# A nanobody against a Caldilineaceae cold-shock protein

The surface this nanobody covers is a sheet of β-strands with exposed aromatic side chains, edged by loops rich in lysine and arginine. It belongs to a cold-shock protein from an unclassified member of the Caldilineaceae. All the structures and binding effects described here come from computation, and none has been measured.

Target sequence: MGCGFLLPAAKRERGLVKWYSPSRKYGFISRSSGPDLFAHRSRFDGVGRLRTGDLVDFVIEETEKGAAAVDVRLLSRLLKDGSRDYLSEG

Starting nanobody: QVQLQESGGGLEQPGGSLRLSCATSGVIPDLALEGWYRQAPGKQRELVATFFDDGTTEYADFVEGRFTISRDNAKNTVYLQMNGLRPEDTAVYYCHAIELDLGVLTYKDYWGQGTQVTVSS

The two are predicted to dock like this:
């Protein structure tokens, strides 16, 4: 008895957070190609909220209502001086 | 048909103040947030301030406490009070709103046409 097939690791994409609402606990991530993706806080990994301009990576999950970003991880955040703080935990 | 109309821009001296207004004609269903962006010549449009539907606010770090966003619900108008103006605040300021459509996991942007703010150097 054995596992007949191991699924490949899900492909991750990068994007920039377009906007995020702390009160609604979701926002949208812009991509280099394709529509902006819905992202809910329940699917974030290692971060409790996002901010406009955050660089993230994620897996795309197709749902009945459309595509969504899941397993969302914060990669970098723009600092006050215009530089980025690379917060990689992935 | 919803339209966002900015007003209140103009020429100011460093350290001066301006109040920008953004009047919304009509009703935006499922409004998630309203806000202000700015764009200086040759630069990308950048977020200045956000007013969320629960009444909380957020500001870009460069604001450094100088600007205050607020809303008058009776007038359906969002304001940006700008104090301590600096030459680097010179830009076209745009009013912005987000309408949600979670039935298809999307949103819609609304943008005003912009109002010029110029702070002399």
């Amino acid at each position: 008895m054995g596992c007949g097939f191991l699924l490949p690791a899900a492909k991750r994409e990068r994007g920039l957070v377009k906007w995020y609402s702390p009160s609604r606990k979701y926002g949208f991530i812009s991509r280099s190609s394709g529509p902006d993706l819905f992202a809910h806080r329940s699917r974030f990994d290692g971060v409790g909220r996002l901010r406009t301009g955050d660089l993230v990576d994620f897996v795309i999950e197709e749902t009945e209502k459309g595509a969504a970003a899941v397993d969302v991880r914060l990669l970098s955040r723009l600092l006050k001086d215009g530089s980025r703080d690379y917060l990689s935990e992935g | 048909q919803v339209q966002l109309q900015e007003s209140g821009g103009g020429l100011e001296q460093p350290g001066g103040s301006l109040r920008l207004s953004c009047a919304t004609s009509g009703v935006i269903p499922d409004l998630a947030l309203e806000g202000w962006y700015r764009q200086a010549p040759g630069k990308q449009r950048e977020l200045v301030a956000t007013f969320f539907d629960d009444g909380t606010t957020e500001y870009a770090d460069f604001v450094e406490g100088r600007f205050t966003i607020s809303r008058d619900n009776a007038k359906n108008t969002v304001y940006l009070q700008m104090n301590g103006l600096r030459p680097e605040d010179t830009a076209v300021y745009y009013c912005h709103a987000i309408e949600l459509d979670l039935g298809v996991l999307t949103y819609k942007d609304y943008w005003g046409q912009g109002t010029q703010v110029t702070v002399s150097s």

Numbering runs sequentially along each chain and follows no antibody scheme. In the starting model, the binder's CDR3 lies across the target's W19, Y26, F28 and F38, while CDR1 and CDR2 gather around the target loop carrying S23 and R24. Each round makes one mutation in the running best, which is initially the starting nanobody.

## Round 1: G103M

Variant G103M is predicted to behave as a binder equivalent to the running best. This CDR3 glycine only grazes the target's K65, and methionine does the same. The added hydrophobic side chain apparently finds nowhere to bury itself, and glycine stays.

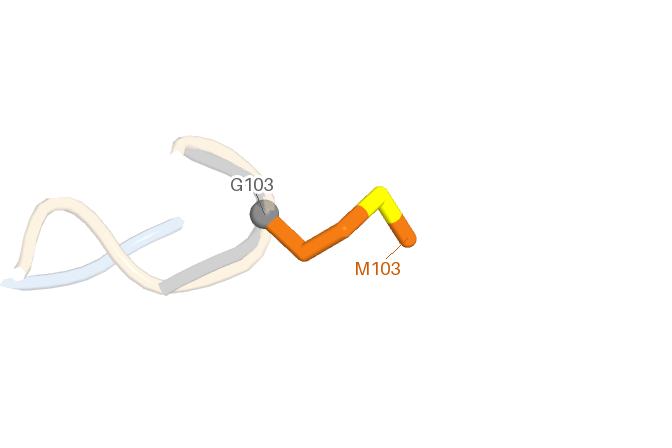
Close-up of G103M, with the old residue gray and the new side chain orange; target residues, blue in these views, are too distant to appear here. In every panel, a dashed line is a polar contact in that particular model; some don't hold up in repeat predictions, and the text doesn't count them.

## Round 2: D53N

The D53N variant is predicted to engage the target less strongly than the running best does. In CDR2, the aspartate forms a hydrogen bond to the target's S23 and a salt bridge with its R24. Asparagine is nearly the same shape but neutral, and it makes only glancing contact with either. That points to the negative charge as the useful feature, and D53 is kept.

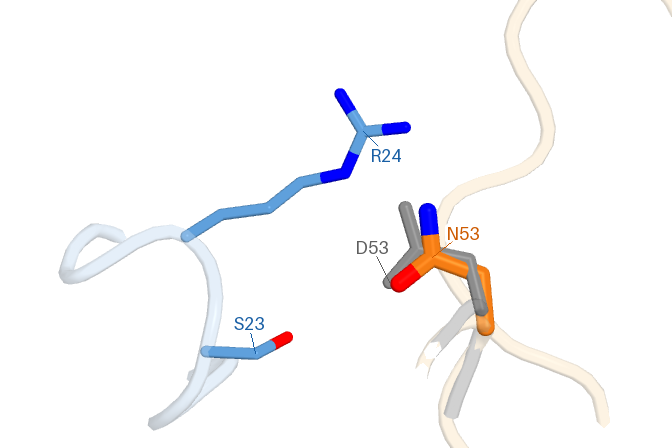
Close-up of D53N with the target's S23 and R24.

## Round 3: V104Y

As a result of V104Y, predicted affinity is neither gained nor lost. Valine sits at the fringe of the CDR3 interface, brushing the target's K65. The much larger tyrosine makes no more of that contact, so valine remains.

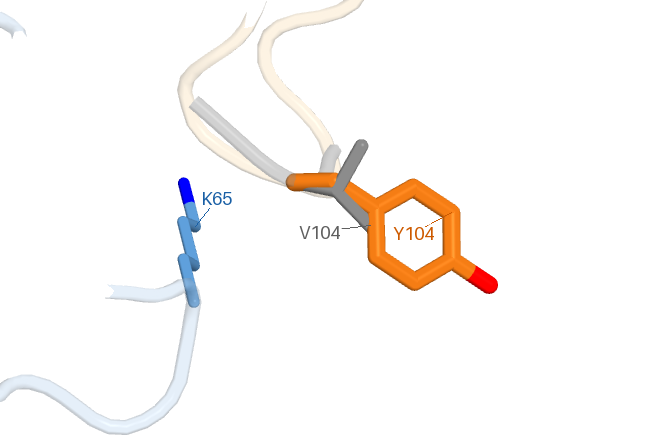
Close-up of V104Y with the target's K65.

## Round 4: A32S

The A32S variant, modelled in complex with the target, is seemingly a weaker binder. This CDR1 alanine rests against the target's R24, whereas serine hardly reaches it. A hydroxyl is probably a poor addition where a plain methyl group fits snugly. A new contact between the binder's E64 and the target's K80 does not make up the difference, and alanine stays.

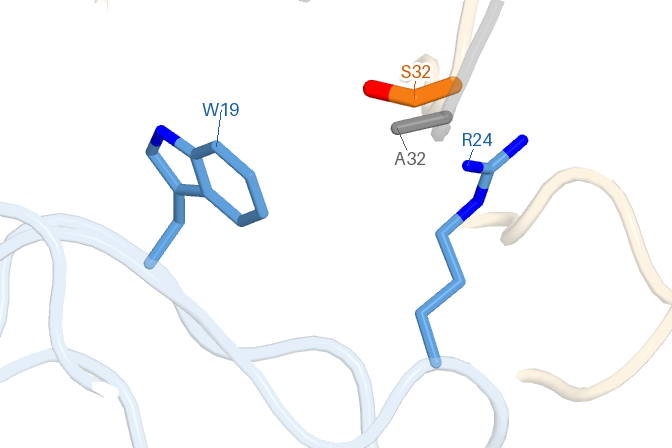
Close-up of A32S with the target's W19 and R24.

## Round 5: L105I

The predicted affinity of the L105I variant, set against the running best, comes out even. The CDR3 leucine lies against the target's F38, K65 and G66. Isoleucine keeps F38 and K65 but gives up G66, and the binder's L102 also loses touch with F38. Either aliphatic shape seems adequate for this patch, and leucine is retained.

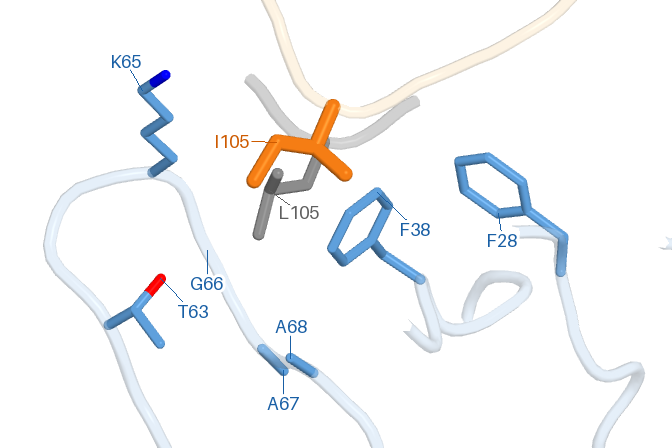
Close-up of L105I among the target's F28, F38, T63 and K65 through A68.

## Round 6: L31G

Variant L31G is predicted to behave as a compromised binder. Leucine 31 in CDR1 makes a backbone hydrogen bond to the target's R24, while glycine holds no lasting contact. The binder's L105 also slips off the target's G66. Glycine has the backbone atoms for the same bond, so the likely problem is a more flexible loop that no longer positions them. Leucine stays.

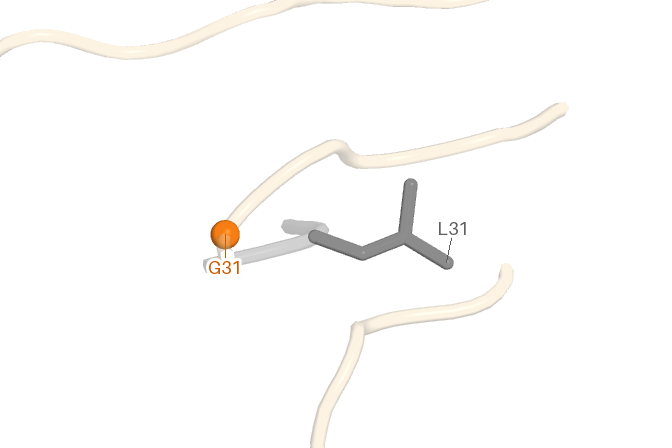
Close-up of L31G, with no target residue near enough to be drawn.

## Round 7: D30W

The D30W variant is predicted to engage the target far less strongly than the running best does. The CDR1 aspartate forms a salt bridge with the target's R24. With tryptophan, the complex cannot be modelled reliably, so its contacts are unknown. Lost charge, added bulk or both could be responsible, and D30 is kept.

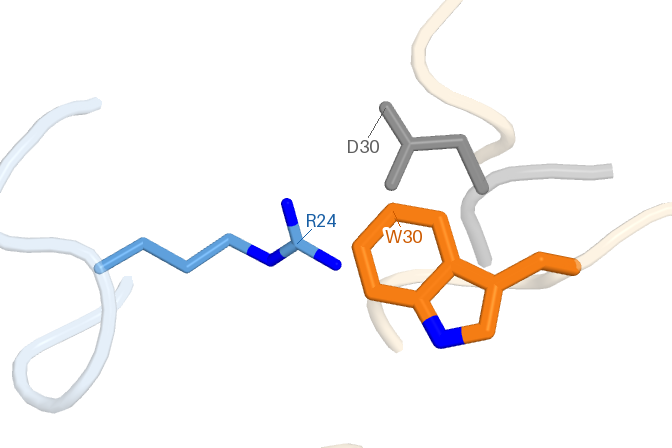
Close-up of D30W, with the variant laid onto the earlier design's pose beside the target's R24.

## Round 8: L33G

As a result of L33G, predicted affinity is essentially unchanged. The CDR1 leucine leans on the target's W19, a contact that glycine gives up. Elsewhere, the binder's F52 picks up the target's Y20, and the binder's E58 trades its salt bridge with R49 for a hydrogen bond to the backbone of T52. The binder's D109 also loses its salt bridge with K18. These shifts may cancel, or the lost contacts may matter little. The mutation is not carried forward.

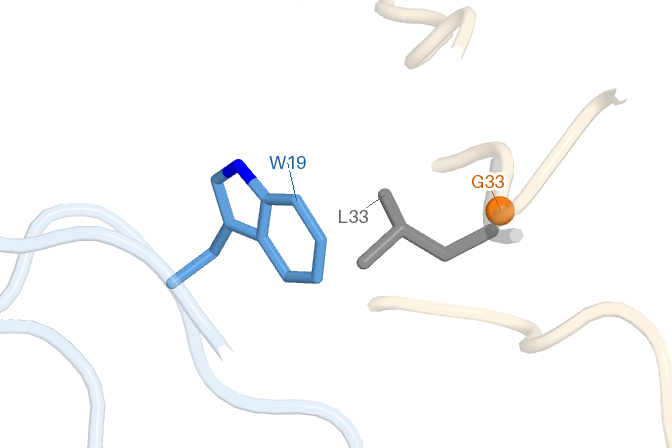
Close-up of L33G with the target's W19.

## Round 9: F52W

Modelled with the target, the F52W variant appears to be a weaker binder. The CDR2 phenylalanine sits against the target's S21 and P22. Tryptophan keeps S21 and reaches W19 and Y20, but leaves P22. The bigger ring may fit less comfortably despite its wider reach, though the contacts alone do not settle this. Phenylalanine remains.

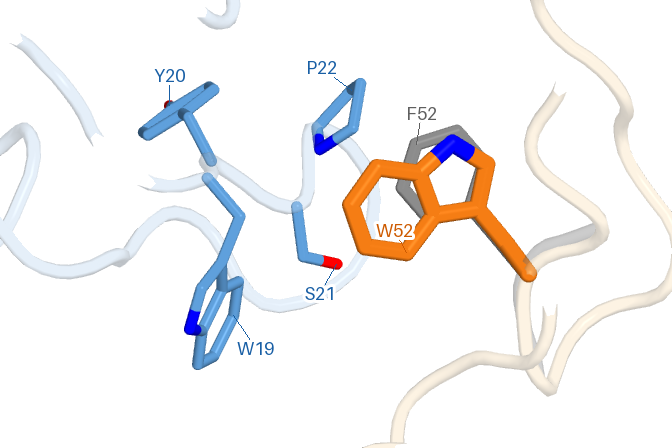
Close-up of F52W with the target's W19, Y20, S21 and P22.

## Round 10: V104R

The predicted affinity of V104R comes out level with the running best. Arginine, like valine, only skims the target's K65. A positive charge near a lysine might be a liability, but this CDR3 position is probably exposed enough for the two to stay apart. Valine is kept.

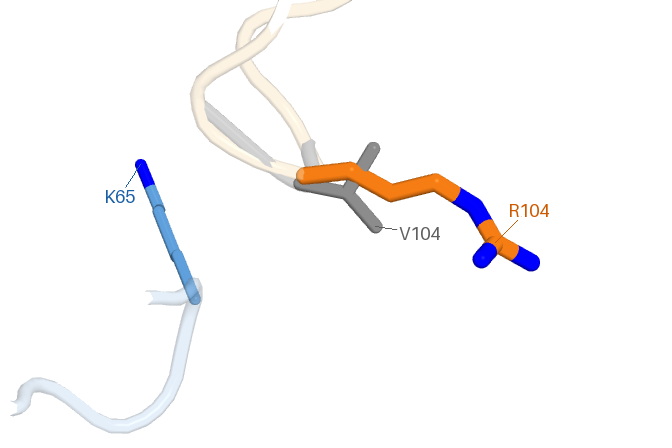
Close-up of V104R with the target's K65.

## Round 11: L102T

Variant L102T is predicted to behave as an improved binder. The CDR3 leucine lies against the target's Y26 and F38, yet the smaller, more polar threonine makes no persistent contact. The contacts therefore do not explain the gain. Threonine may suit a partly exposed site or let the loop settle more easily. L102T becomes the running best.

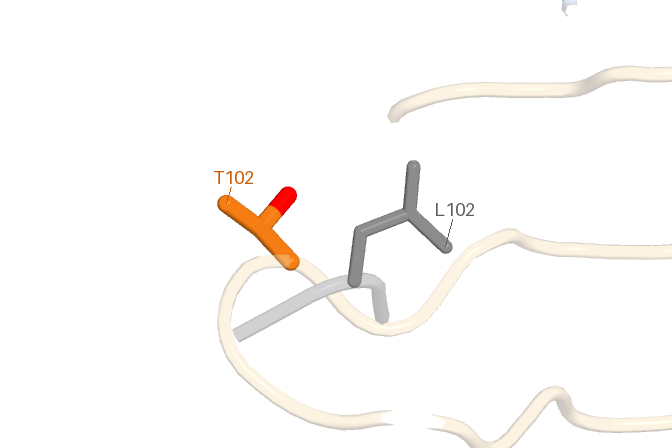
Close-up of L102T, with the old binder laid onto the new pose and no target residue close enough to show.

## Round 12: I98K

The I98K variant is predicted to engage the target far less strongly than the running best does. Both isoleucine and lysine at this CDR3 position contact the target's W19. The binder's A32 gains contact with W19, while its framework L47 loses the target's T52. Those small shifts hardly explain so large a drop. More plausibly, lysine brings a charge into a hydrophobic contact, on a face that already carries K18 and R24. Isoleucine stays.

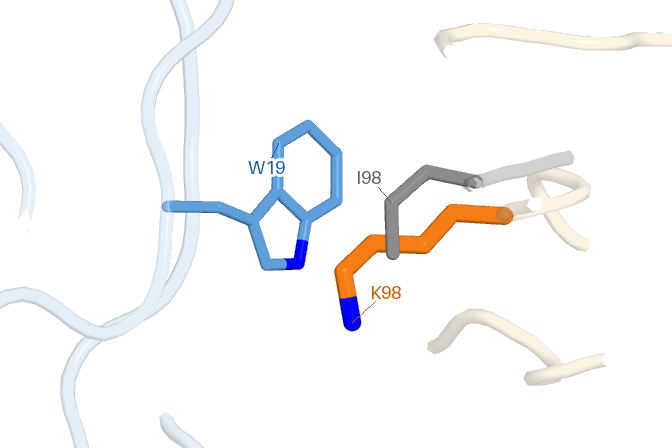
Close-up of I98K with the target's W19.

## Round 13: Y107N

As a result of Y107N, predicted affinity is gained. The CDR3 tyrosine hydrogen-bonds to the target's K18 and D36 and presses against W19, F28 and D36. Asparagine keeps those hydrogen bonds and the F28 contact, and it now hydrogen-bonds to W19 as well. Its compact amide, both donor and acceptor, seems well matched to this polar spot.

The binder also settles differently nearby: its A32 meets the target's W19, its F52 meets Y20, and its D54 takes over the hydrogen bond to S23 from D53. Some of the gain may come from that adjustment. Y107N joins L102T in the running best.

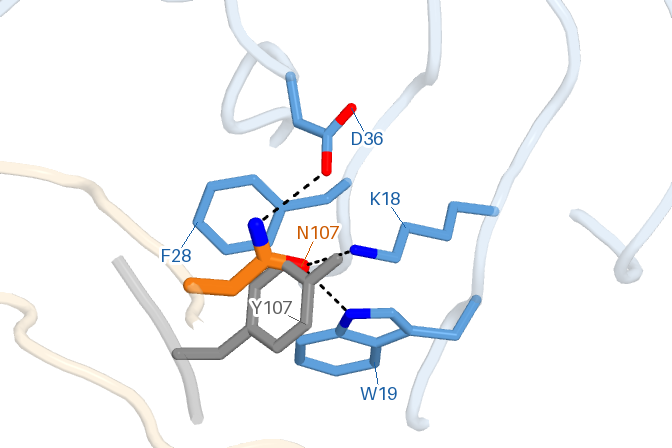
Close-up of Y107N with the target's K18, W19, F28 and D36.

## Round 14: V104I

The V104I variant, modelled in the complex, is seemingly no different as a binder. In the current design, the CDR3 valine lightly brushes the target's K65 and G66, and isoleucine brushes only K65. The extra carbon finds no useful surface, so valine stays.

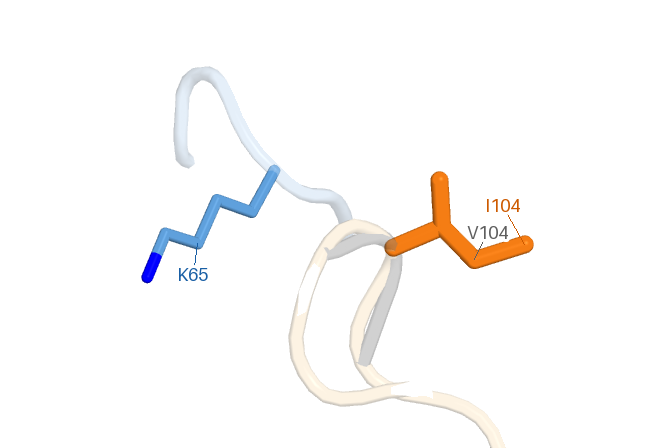
Close-up of V104I with the target's K65.

## Round 15: L100V

The predicted affinity of L100V, set against the running best, comes out ahead. The CDR3 leucine spreads over the target's W19, R24, Y26 and F28, whereas valine touches only W19. With the shorter side chain in place, the binder's A32 regains contact with R24 and its T102 reaches Y26, although its framework D61 loses a salt bridge with the target's R51. One reading is that leucine crowds the site and valine lets its neighbours close in. L100V is carried forward.

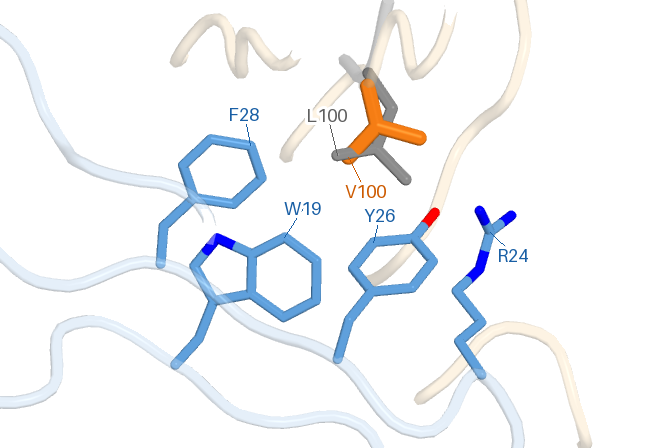
Close-up of L100V with the target's W19, R24, Y26 and F28.

## Round 16: V104I

Variant V104I, now on the background containing V100, is predicted to behave as a binder equivalent to the running best. Again, valine's faint contact with the target's K65 and G66 becomes a faint contact with K65 alone. Shortening residue 100 has apparently opened no opportunity here, and valine is retained.

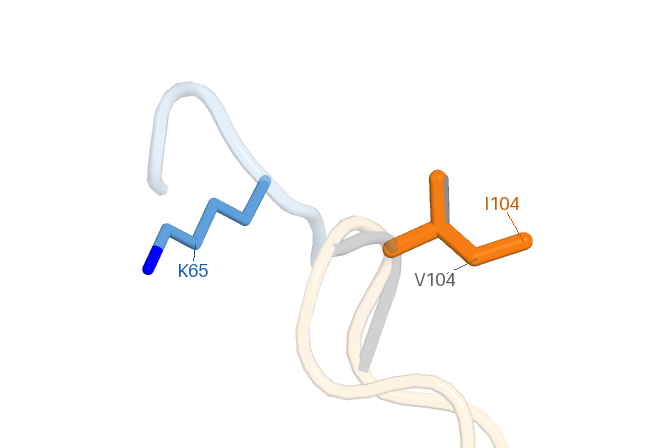
Close-up of V104I on the V100 background, with the target's K65.

## The resulting design

The overall best is L100V+L102T+Y107N. It is predicted to bind far better than the starting nanobody, and its interface is modelled with confidence.

Final nanobody: QVQLQESGGGLEQPGGSLRLSCATSGVIPDLALEGWYRQAPGKQRELVATFFDDGTTEYADFVEGRFTISRDNAKNTVYLQMNGLRPEDTAVYYCHAIEVDTGVLTNKDYWGQGTQVTVSS

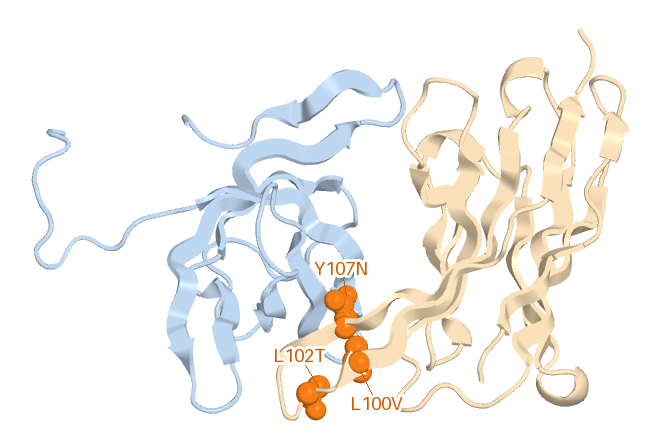
The whole final complex, with the target pale blue, the binder pale orange and the L100V, L102T and Y107N side chains as orange spheres.

## What this target wants from a binder

The predictions favor acidic side chains at binder positions 30 and 53, paired with the target's R24, and a small nonpolar residue at 32 beside them. Around the target's W19, they favor compact aliphatic residues, namely the binder's I98 and V100. Asparagine at 107 supplies hydrogen bonds to the target's K18, W19 and D36, and threonine is preferred to leucine at 102, near the target's Y26.

Phenylalanine suits binder position 52, and either leucine or isoleucine serves at 105, over the target's F38. The binder's E58 and D109 form salt bridges in the final model, but both bridges lapse in L33G without a net predicted cost. Positions 103 and 104 are indifferent to the substitutions tried.

The changes to avoid are removing the acids facing R24, or placing lysine at 98, serine at 32, glycine at 31 or tryptophan at 52. Added bulk brings no predicted benefit anywhere it is tried, and every predicted gain comes from a smaller side chain in CDR3.